User: The target is a nucleoid-associated protein from Rhizobium meliloti: MIDRNSRVGISGFFEKFLGVKRRHTETEITSEILDSTLKTVQQHQLELPPEITSRVKPRLLEIAEKRGSFEAEEFLSDFFGAHGGVEVKATFYKELERREIAGEAFNYDLDALPAGGPRKYVTNEGIRLVIPQSALSTFSQTSKDDWTTITIRTRRVTEQ

The starting design is this minibinder: SLREFQRRVVYRSLMRQMERFRREIEEFYRENGGDDELYRELIREMDEYFYERWERFLERLRGQ

Backbone model:
């Protein structure tokens, strides 16, 4: 029985029900914010500087540590700065809508932004890189004069 | 305009969330029973919850 005794119990029951049925953990929302940011950066990569496009996760982690909580307009200002024009913001809001988190404010869960996962990149020319954590010491990138040089020092390369 | 686009996106997102949550309340009520008055009160609490989230968003947007 939901409530036999009083209307006072209805609000308490609703809050408990909300807590149980709210499937968006802060971990899940934090991950979805990262994915939304990655998609937005990818769509606008030609208009964004390398310090944004090559450092999405580290930059997001810095913002999350500093702010503690996510709000979309504050985040767009922190992450994109002067590069967050109308089209960038519109893309970001569309990505939030797709994930049903638009208009929400949440506390970041830093555990959803692990430092230990593989780093993934894609170049303008379509080259895709997946760098396992254990291989990061073999990988470096340097950006100069609108060009990025990627260096991988390895013992052996095998065709598959 | 951008602000008009943002309001529309957020409104749609909140309405979808509310619709999903309404279905979960209906499913819970169907599985566990209860009278119609209790169900209506739960729906009213849900409506107030989402209305407050919408109002908080509008306040944040005006502060831009």
């Amino acid at each position: 029985m939901i409530d036999r005794n009083s209307r006072v119990g209805i609000s308490g029951f609703f809050e408990k029900f909300l807590g149980v049925k709210r499937r968006h953990t802060e971990t899940e929302i934090t991950s979805e914010i990262l994915d939304s940011t990655l998609k937005t950066v990818q769509q606008h990569q030609l208009e964004l500087p390398p310090e944004i496009t090559s450092r999405v996760k580290p930059r997001l982690l810095e913002i999350a540590e500093k702010r503690g909580s996510f709000e979309a307009e504050e985040f767009l200002s922190d992450f994109f700065g002067a590069h967050g024009g109308v089209e960038v913001k519109a893309t970001f809001y569309k990505e939030l809508e797709r994930r049903e988190i638009a208009g929400e404010a949440f506390n970041y869960d830093l555990d959803a932004l692990p430092a230990g996962g593989p780093r993934k990149y894609v170049t303008n020319e379509g080259i895709r890189l997946v760098i396992p954590q254990s291989a990061l010491s073999t990988f470096s990138q340097t950006s100069k004069d609108d060009w990025t040089t990627i260096t991988i020092r390895t013992r052996r390369v095998t065709e598959q | 305009s951008l602000r008009e686009f943002q309001r529309r996106v957020v409104y749609r997102s909140l309405m979808r969330q509310m619709e999903r949550f309404r279905r979960e309340i209906e499913e819970f009520y169907r599985e566990n029973g209860g009278d119609d008055e209790l169900y209506r009160e739960l729906i009213r609490e849900m409506d107030e919850y989402f209305y407050e989230r919408w109002e908080r968003f509008l306040e944040r947007l005006r502060g831009q």

How does it sit on the target?

Reply: The binder has two helices, and the prediction finds no reliable placement for them. Structures and outcomes here are all computed, with no experimental confirmation. Each mutant is compared with the template, meaning the best design so far.

User: True or false: changing the binder's L to N at position 38 is predicted to favor binding.

Reply: False; predicted binding is about the same. A hydrophobic side chain on helix 2 turns polar, but neither version docks convincingly. The template stays.

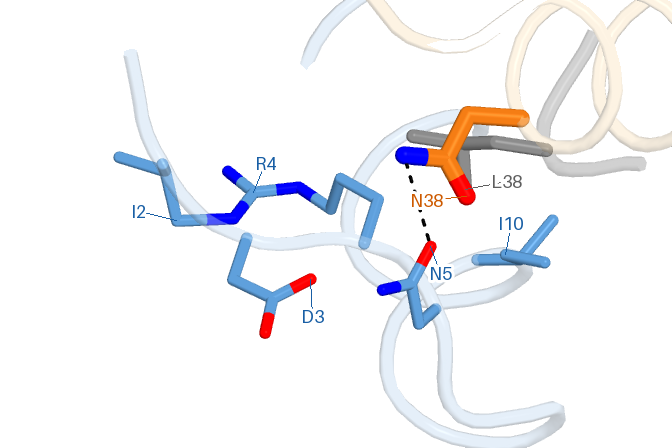
L to N at position 38 near target I2, D3, R4, N5 and I10, with the old side chain gray, the new one orange and target residues blue. Each close-up shows one of several predicted models, with close polar atoms joined by dashes; the text goes by what most predictions agree on, which may be fewer bonds.

User: Do R to K at position 20 and F to L at position 28 together weaken or strengthen the association?

Reply: Neither, as modelled. These helix 1 edits preserve positive charge and hydrophobicity respectively, and the placement remains uncertain. Neither is kept.

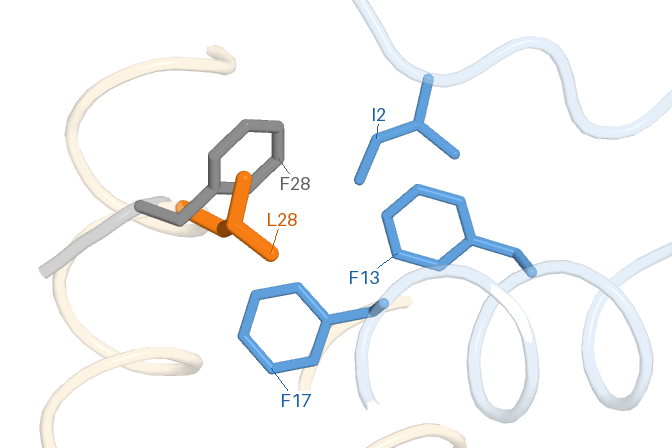
F to L at position 28, with target I2, F13 and F17.

User: Would V to F at position 10 with F to E at position 28 improve our hit?

Reply: No, a predicted setback, so both are dropped. Helix 1 gains bulk at one site and trades a ring for a charge at another. Without a trustworthy pose, neither can be singled out.

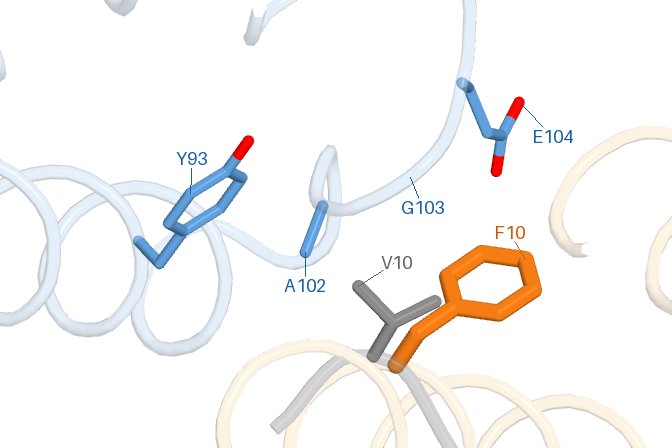
V to F at position 10, with target Y93, A102, G103 and E104.

User: Does binding survive E to D at position 37 and Y to K at position 49 intact?

Reply: No, it is predicted to weaken, and the template stays. Losing an aromatic ring is the more drastic of these helix 2 edits, but there are no dependable contacts to show which matters.

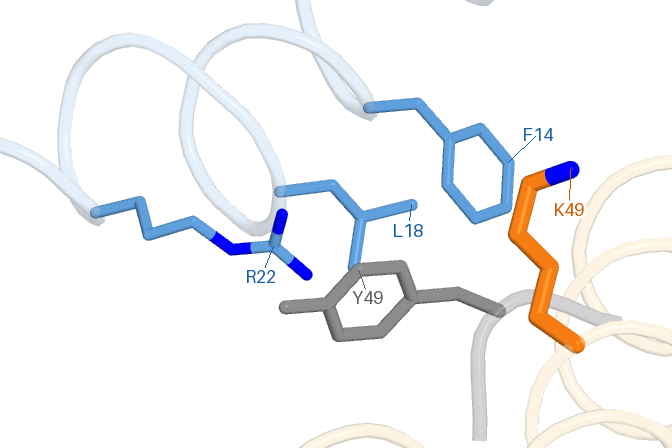
Y to K at position 49, with target F14, L18 and R22.

User: True or false: Q to M at position 64 would favor binding.

Reply: False; computed binding hardly moves. Making the binder's loop-like tail more hydrophobic leaves it without a settled position, and Q64 stays.

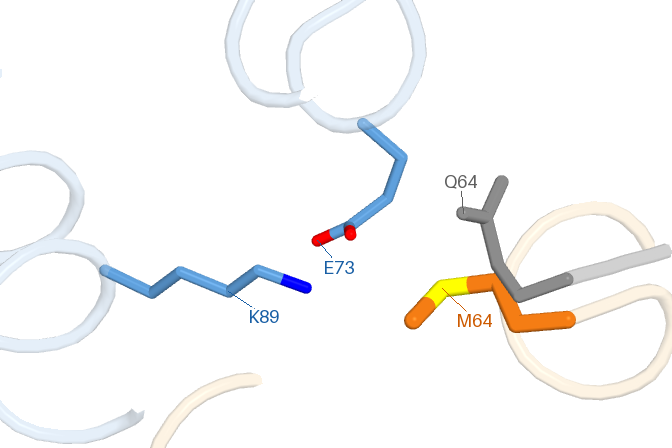
Q to M at position 64, with target E73 and K89.

User: Do F to Q at position 5 and E to N at position 24 weaken or strengthen the association?

Reply: They weaken it in the prediction and are discarded. Helix 1 loses a ring and a negative charge, but the docking is too uncertain to assign a cause.

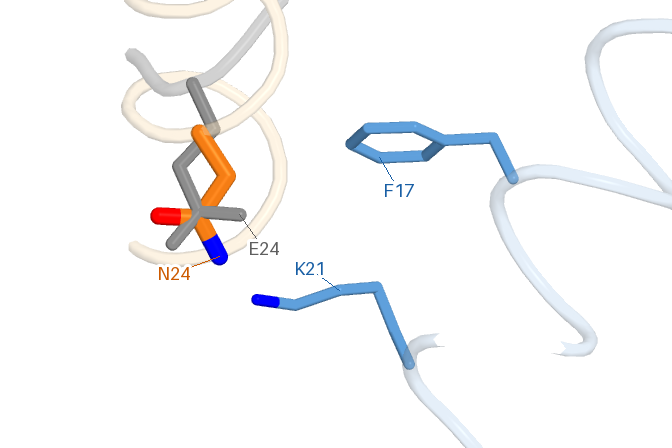
E to N at position 24, with target F17 and K21.

User: Would swapping the template for V to L at position 10 be an improvement?

Reply: No, a modelled setback, so V10 stays. Both larger residues tried here appear in poorer mutants, which suggests limited room, though only leucine is tested alone and no firm pose supports the idea.

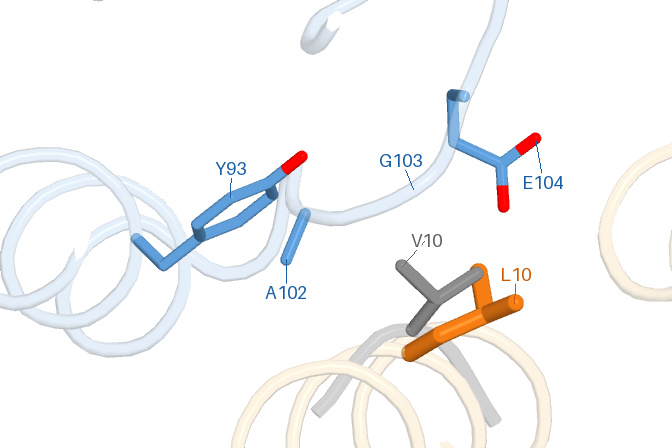
V to L at position 10, with target Y93, A102, G103 and E104.

User: Does binding survive E to I at position 24?

Reply: Yes, predicted binding is essentially intact. Replacing this helix 1 charge with a hydrophobic group leaves the placement unresolved, and the template is unchanged.

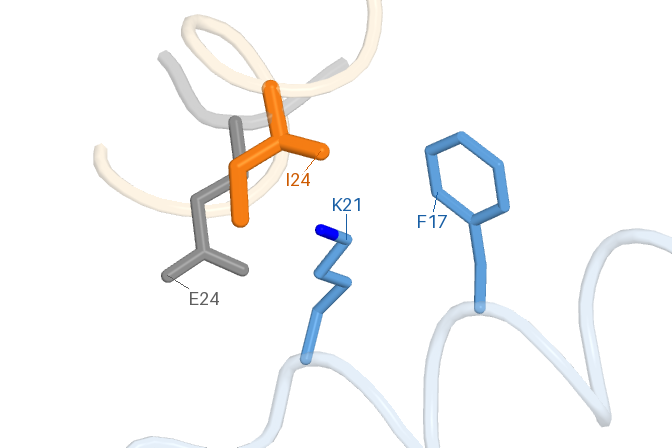
E to I at position 24, with target F17 and K21.

User: True or false: R to L at position 12 would favor binding.

Reply: False; binding is expected to stay about level. Helix 1 loses a positive charge and still finds no definite site. R12 remains.

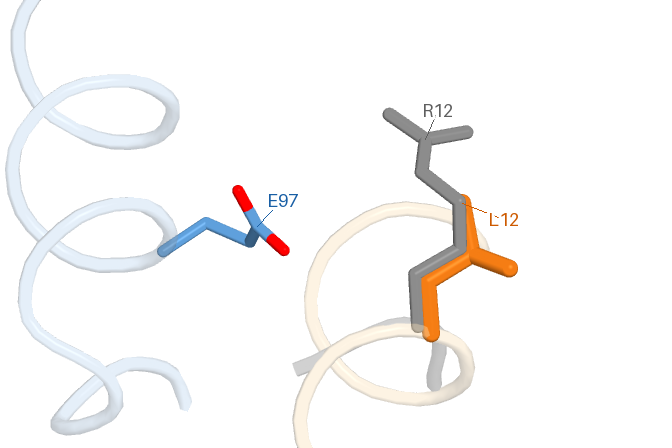
R to L at position 12, with target E97.

User: Does S to T at position 13 weaken or strengthen the association?

Reply: It greatly strengthens the predicted association. The binder now docks confidently, with T13 on helix 1 resting against the target's loop residues E100 and A102. Threonine keeps the hydroxyl and adds a methyl group, which plausibly fills a small space against that loop. This mutant becomes the template.

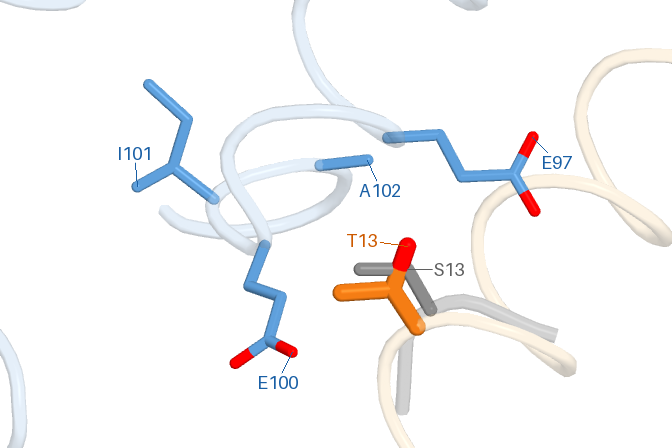
S to T at position 13, with target E97, E100, I101 and A102.

User: Would R to G at position 53 improve our hit?

Reply: No, a large predicted setback. The template's R53, on helix 2, forms a salt bridge with target E104, and with glycine the reliable pose disappears. Both the lost charge pair and glycine's tendency to loosen helices may contribute. R53 stays.

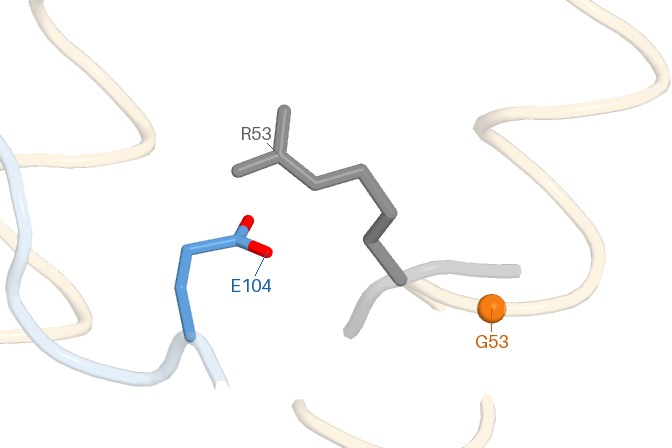
R to G at position 53, laid onto the earlier design's pose, with target E104.

User: Does binding survive M to T at position 46 intact?

Reply: No, it weakens in the model. M46 on helix 2 lies against target F14, which threonine only grazes, and binder V9 also loses contact with target Y93. The short, polar side chain probably cannot cover the ring as methionine does. M46 stays.

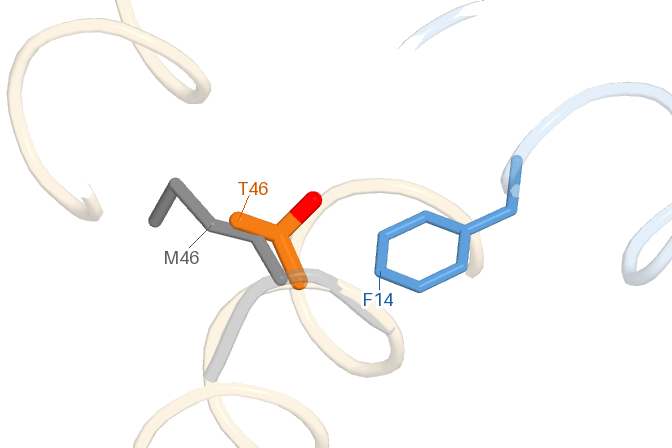
M to T at position 46, with target F14.

User: True or false: Q to N at position 17 would favor binding.

Reply: True, as predicted. Both amides hydrogen-bond from helix 1 to the backbone of target E100. Binder V10, T13 and L14 gain contacts with target Y93, I101 and E104 respectively, so the shorter side chain may draw the helix closer. Binder R16 loses its salt bridge to E97, and binder R60 its hydrogen bond to the G103 backbone. N17 joins the template.

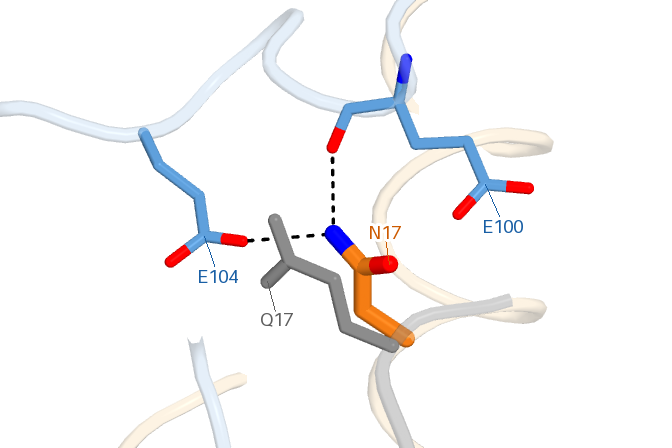
Q to N at position 17, with target E100 and E104.

User: Do E to S at position 24 and L to I at position 61 weaken or strengthen the association?

Reply: They strengthen it in the prediction, and both are kept. On helix 1, S24 gives up glutamate's salt bridge to target K21 but still touches that residue and adds F17. On helix 2, I61 sits against target E73, which leucine only brushes. Binder L14 shifts from E104 to G103, R53 hydrogen-bonds to the G103 backbone and R60 meets E73, while V10 leaves A102. Closer packing may outweigh the lost charge pair, but this mutant cannot divide the credit.

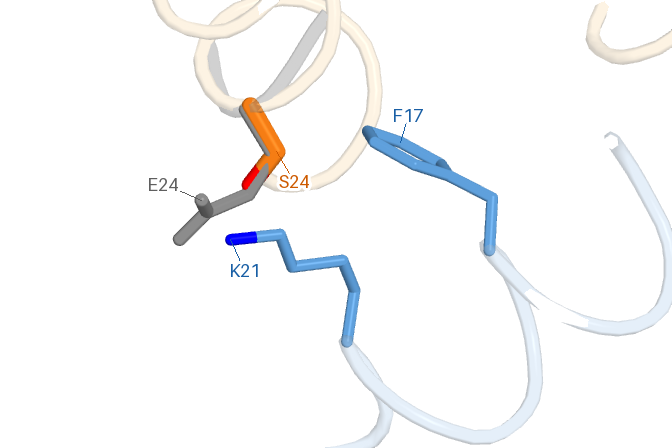
E to S at position 24, with target F17 and K21.

User: Would Q to K at position 6 with L to M at position 42 improve our hit?

Reply: Yes, a predicted improvement, and both carry forward. K6 on helix 1 replaces a hydrogen bond to target E73 with a salt bridge and still leans on Y93. M42 on helix 2 touches target F13 and F17, where leucine touches F13 and F14. Either the charge pairing or methionine's flexible reach could be responsible. Binder V10 regains A102, though R53 and R60 lose their new contacts and R20 approaches the like-charged target R23.

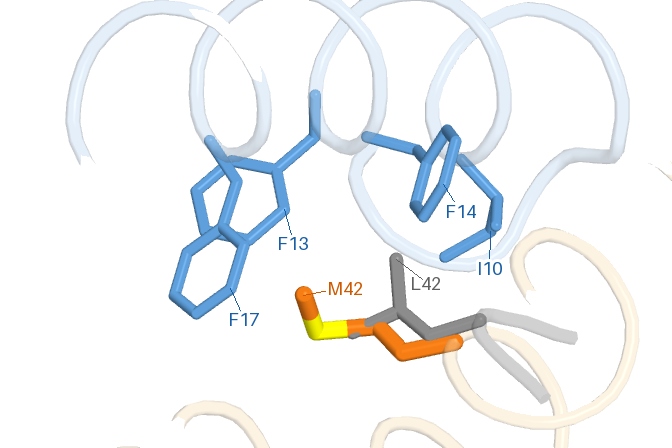
L to M at position 42, with target I10, F13, F14 and F17.

User: Does binding survive I to L at position 61 intact?

Reply: No, it is computed to weaken. Contact between position 61 and target E73 fades again. Binder K6 settles against E73 but nears the positive target K89, and binder R16 gains a salt bridge to E100. This reversal isolates isoleucine's benefit in the current template, probably because branching nearer the backbone fits better. I61 stays.

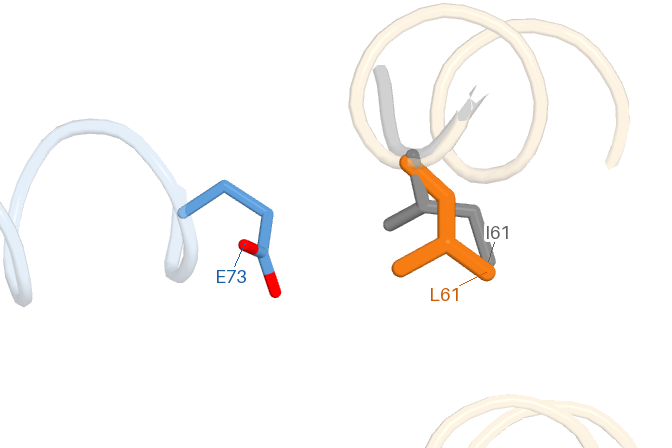
I to L at position 61, with target E73.

User: True or false: R to Q at position 60 would favor binding.

Reply: True in the model, and Q60 is kept. This helix 2 position trades a salt bridge and packing with target E71 for a hydrogen bond to it and contact with E73. Binder Y49 and R53 close onto E104, and R53 regains the G103 backbone. On helix 1, F5, V10 and T13 lose contact with target K94, A102 and I101 respectively. The smaller amide may let helix 2 seat better.

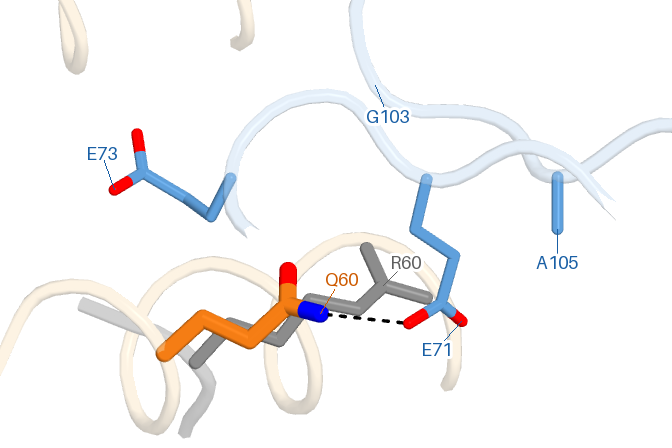
R to Q at position 60, with target E71, E73, G103 and A105.

User: Which design is best overall?

Reply: That last mutant, which carries K6, T13, N17, S24, M42, Q60 and I61. It has a confident interface and far better predicted binding than the start: SLREFKRRVVYRTLMRNMERFRRSIEEFYRENGGDDELYREMIREMDEYFYERWERFLEQIRGQ

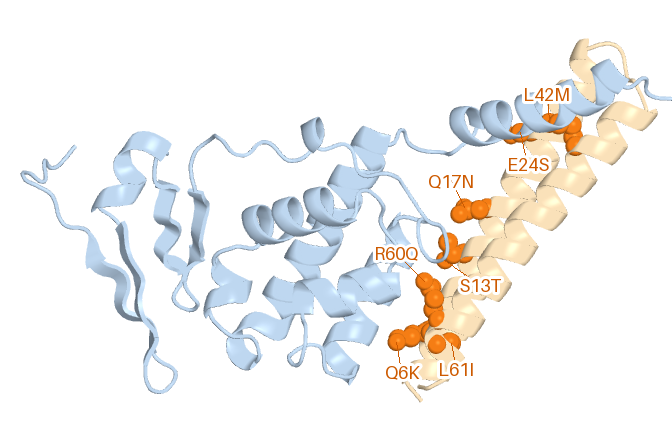
The final complex, with the target pale blue, the binder pale orange and side chains that differ from the start as orange spheres.

User: What does this target want from a binder?

Reply: The predictions favor hydrophobic cover for the target's helical patch of F13, F14, F17 and L18, supplied by binder F21, I25, F28, M42, M46 and Y49. Target Y93 takes nonpolar contacts from binder V9, V10 and F57.

Against the target loop from E100 to E104, they favor compact side chains: threonine at binder position 13, the largest gain, and asparagine at 17 to hydrogen-bond to the backbone. Binder K6, R12, R16 and R53 supply positive charge for target E73, E97, E100 and E71 respectively. A salt bridge is not always preferred, however, since neutral glutamine does better at 60, beside isoleucine at 61.

The predictions argue against glycine at 53, threonine at 46, leucine at 61 and, less securely, extra bulk at 10.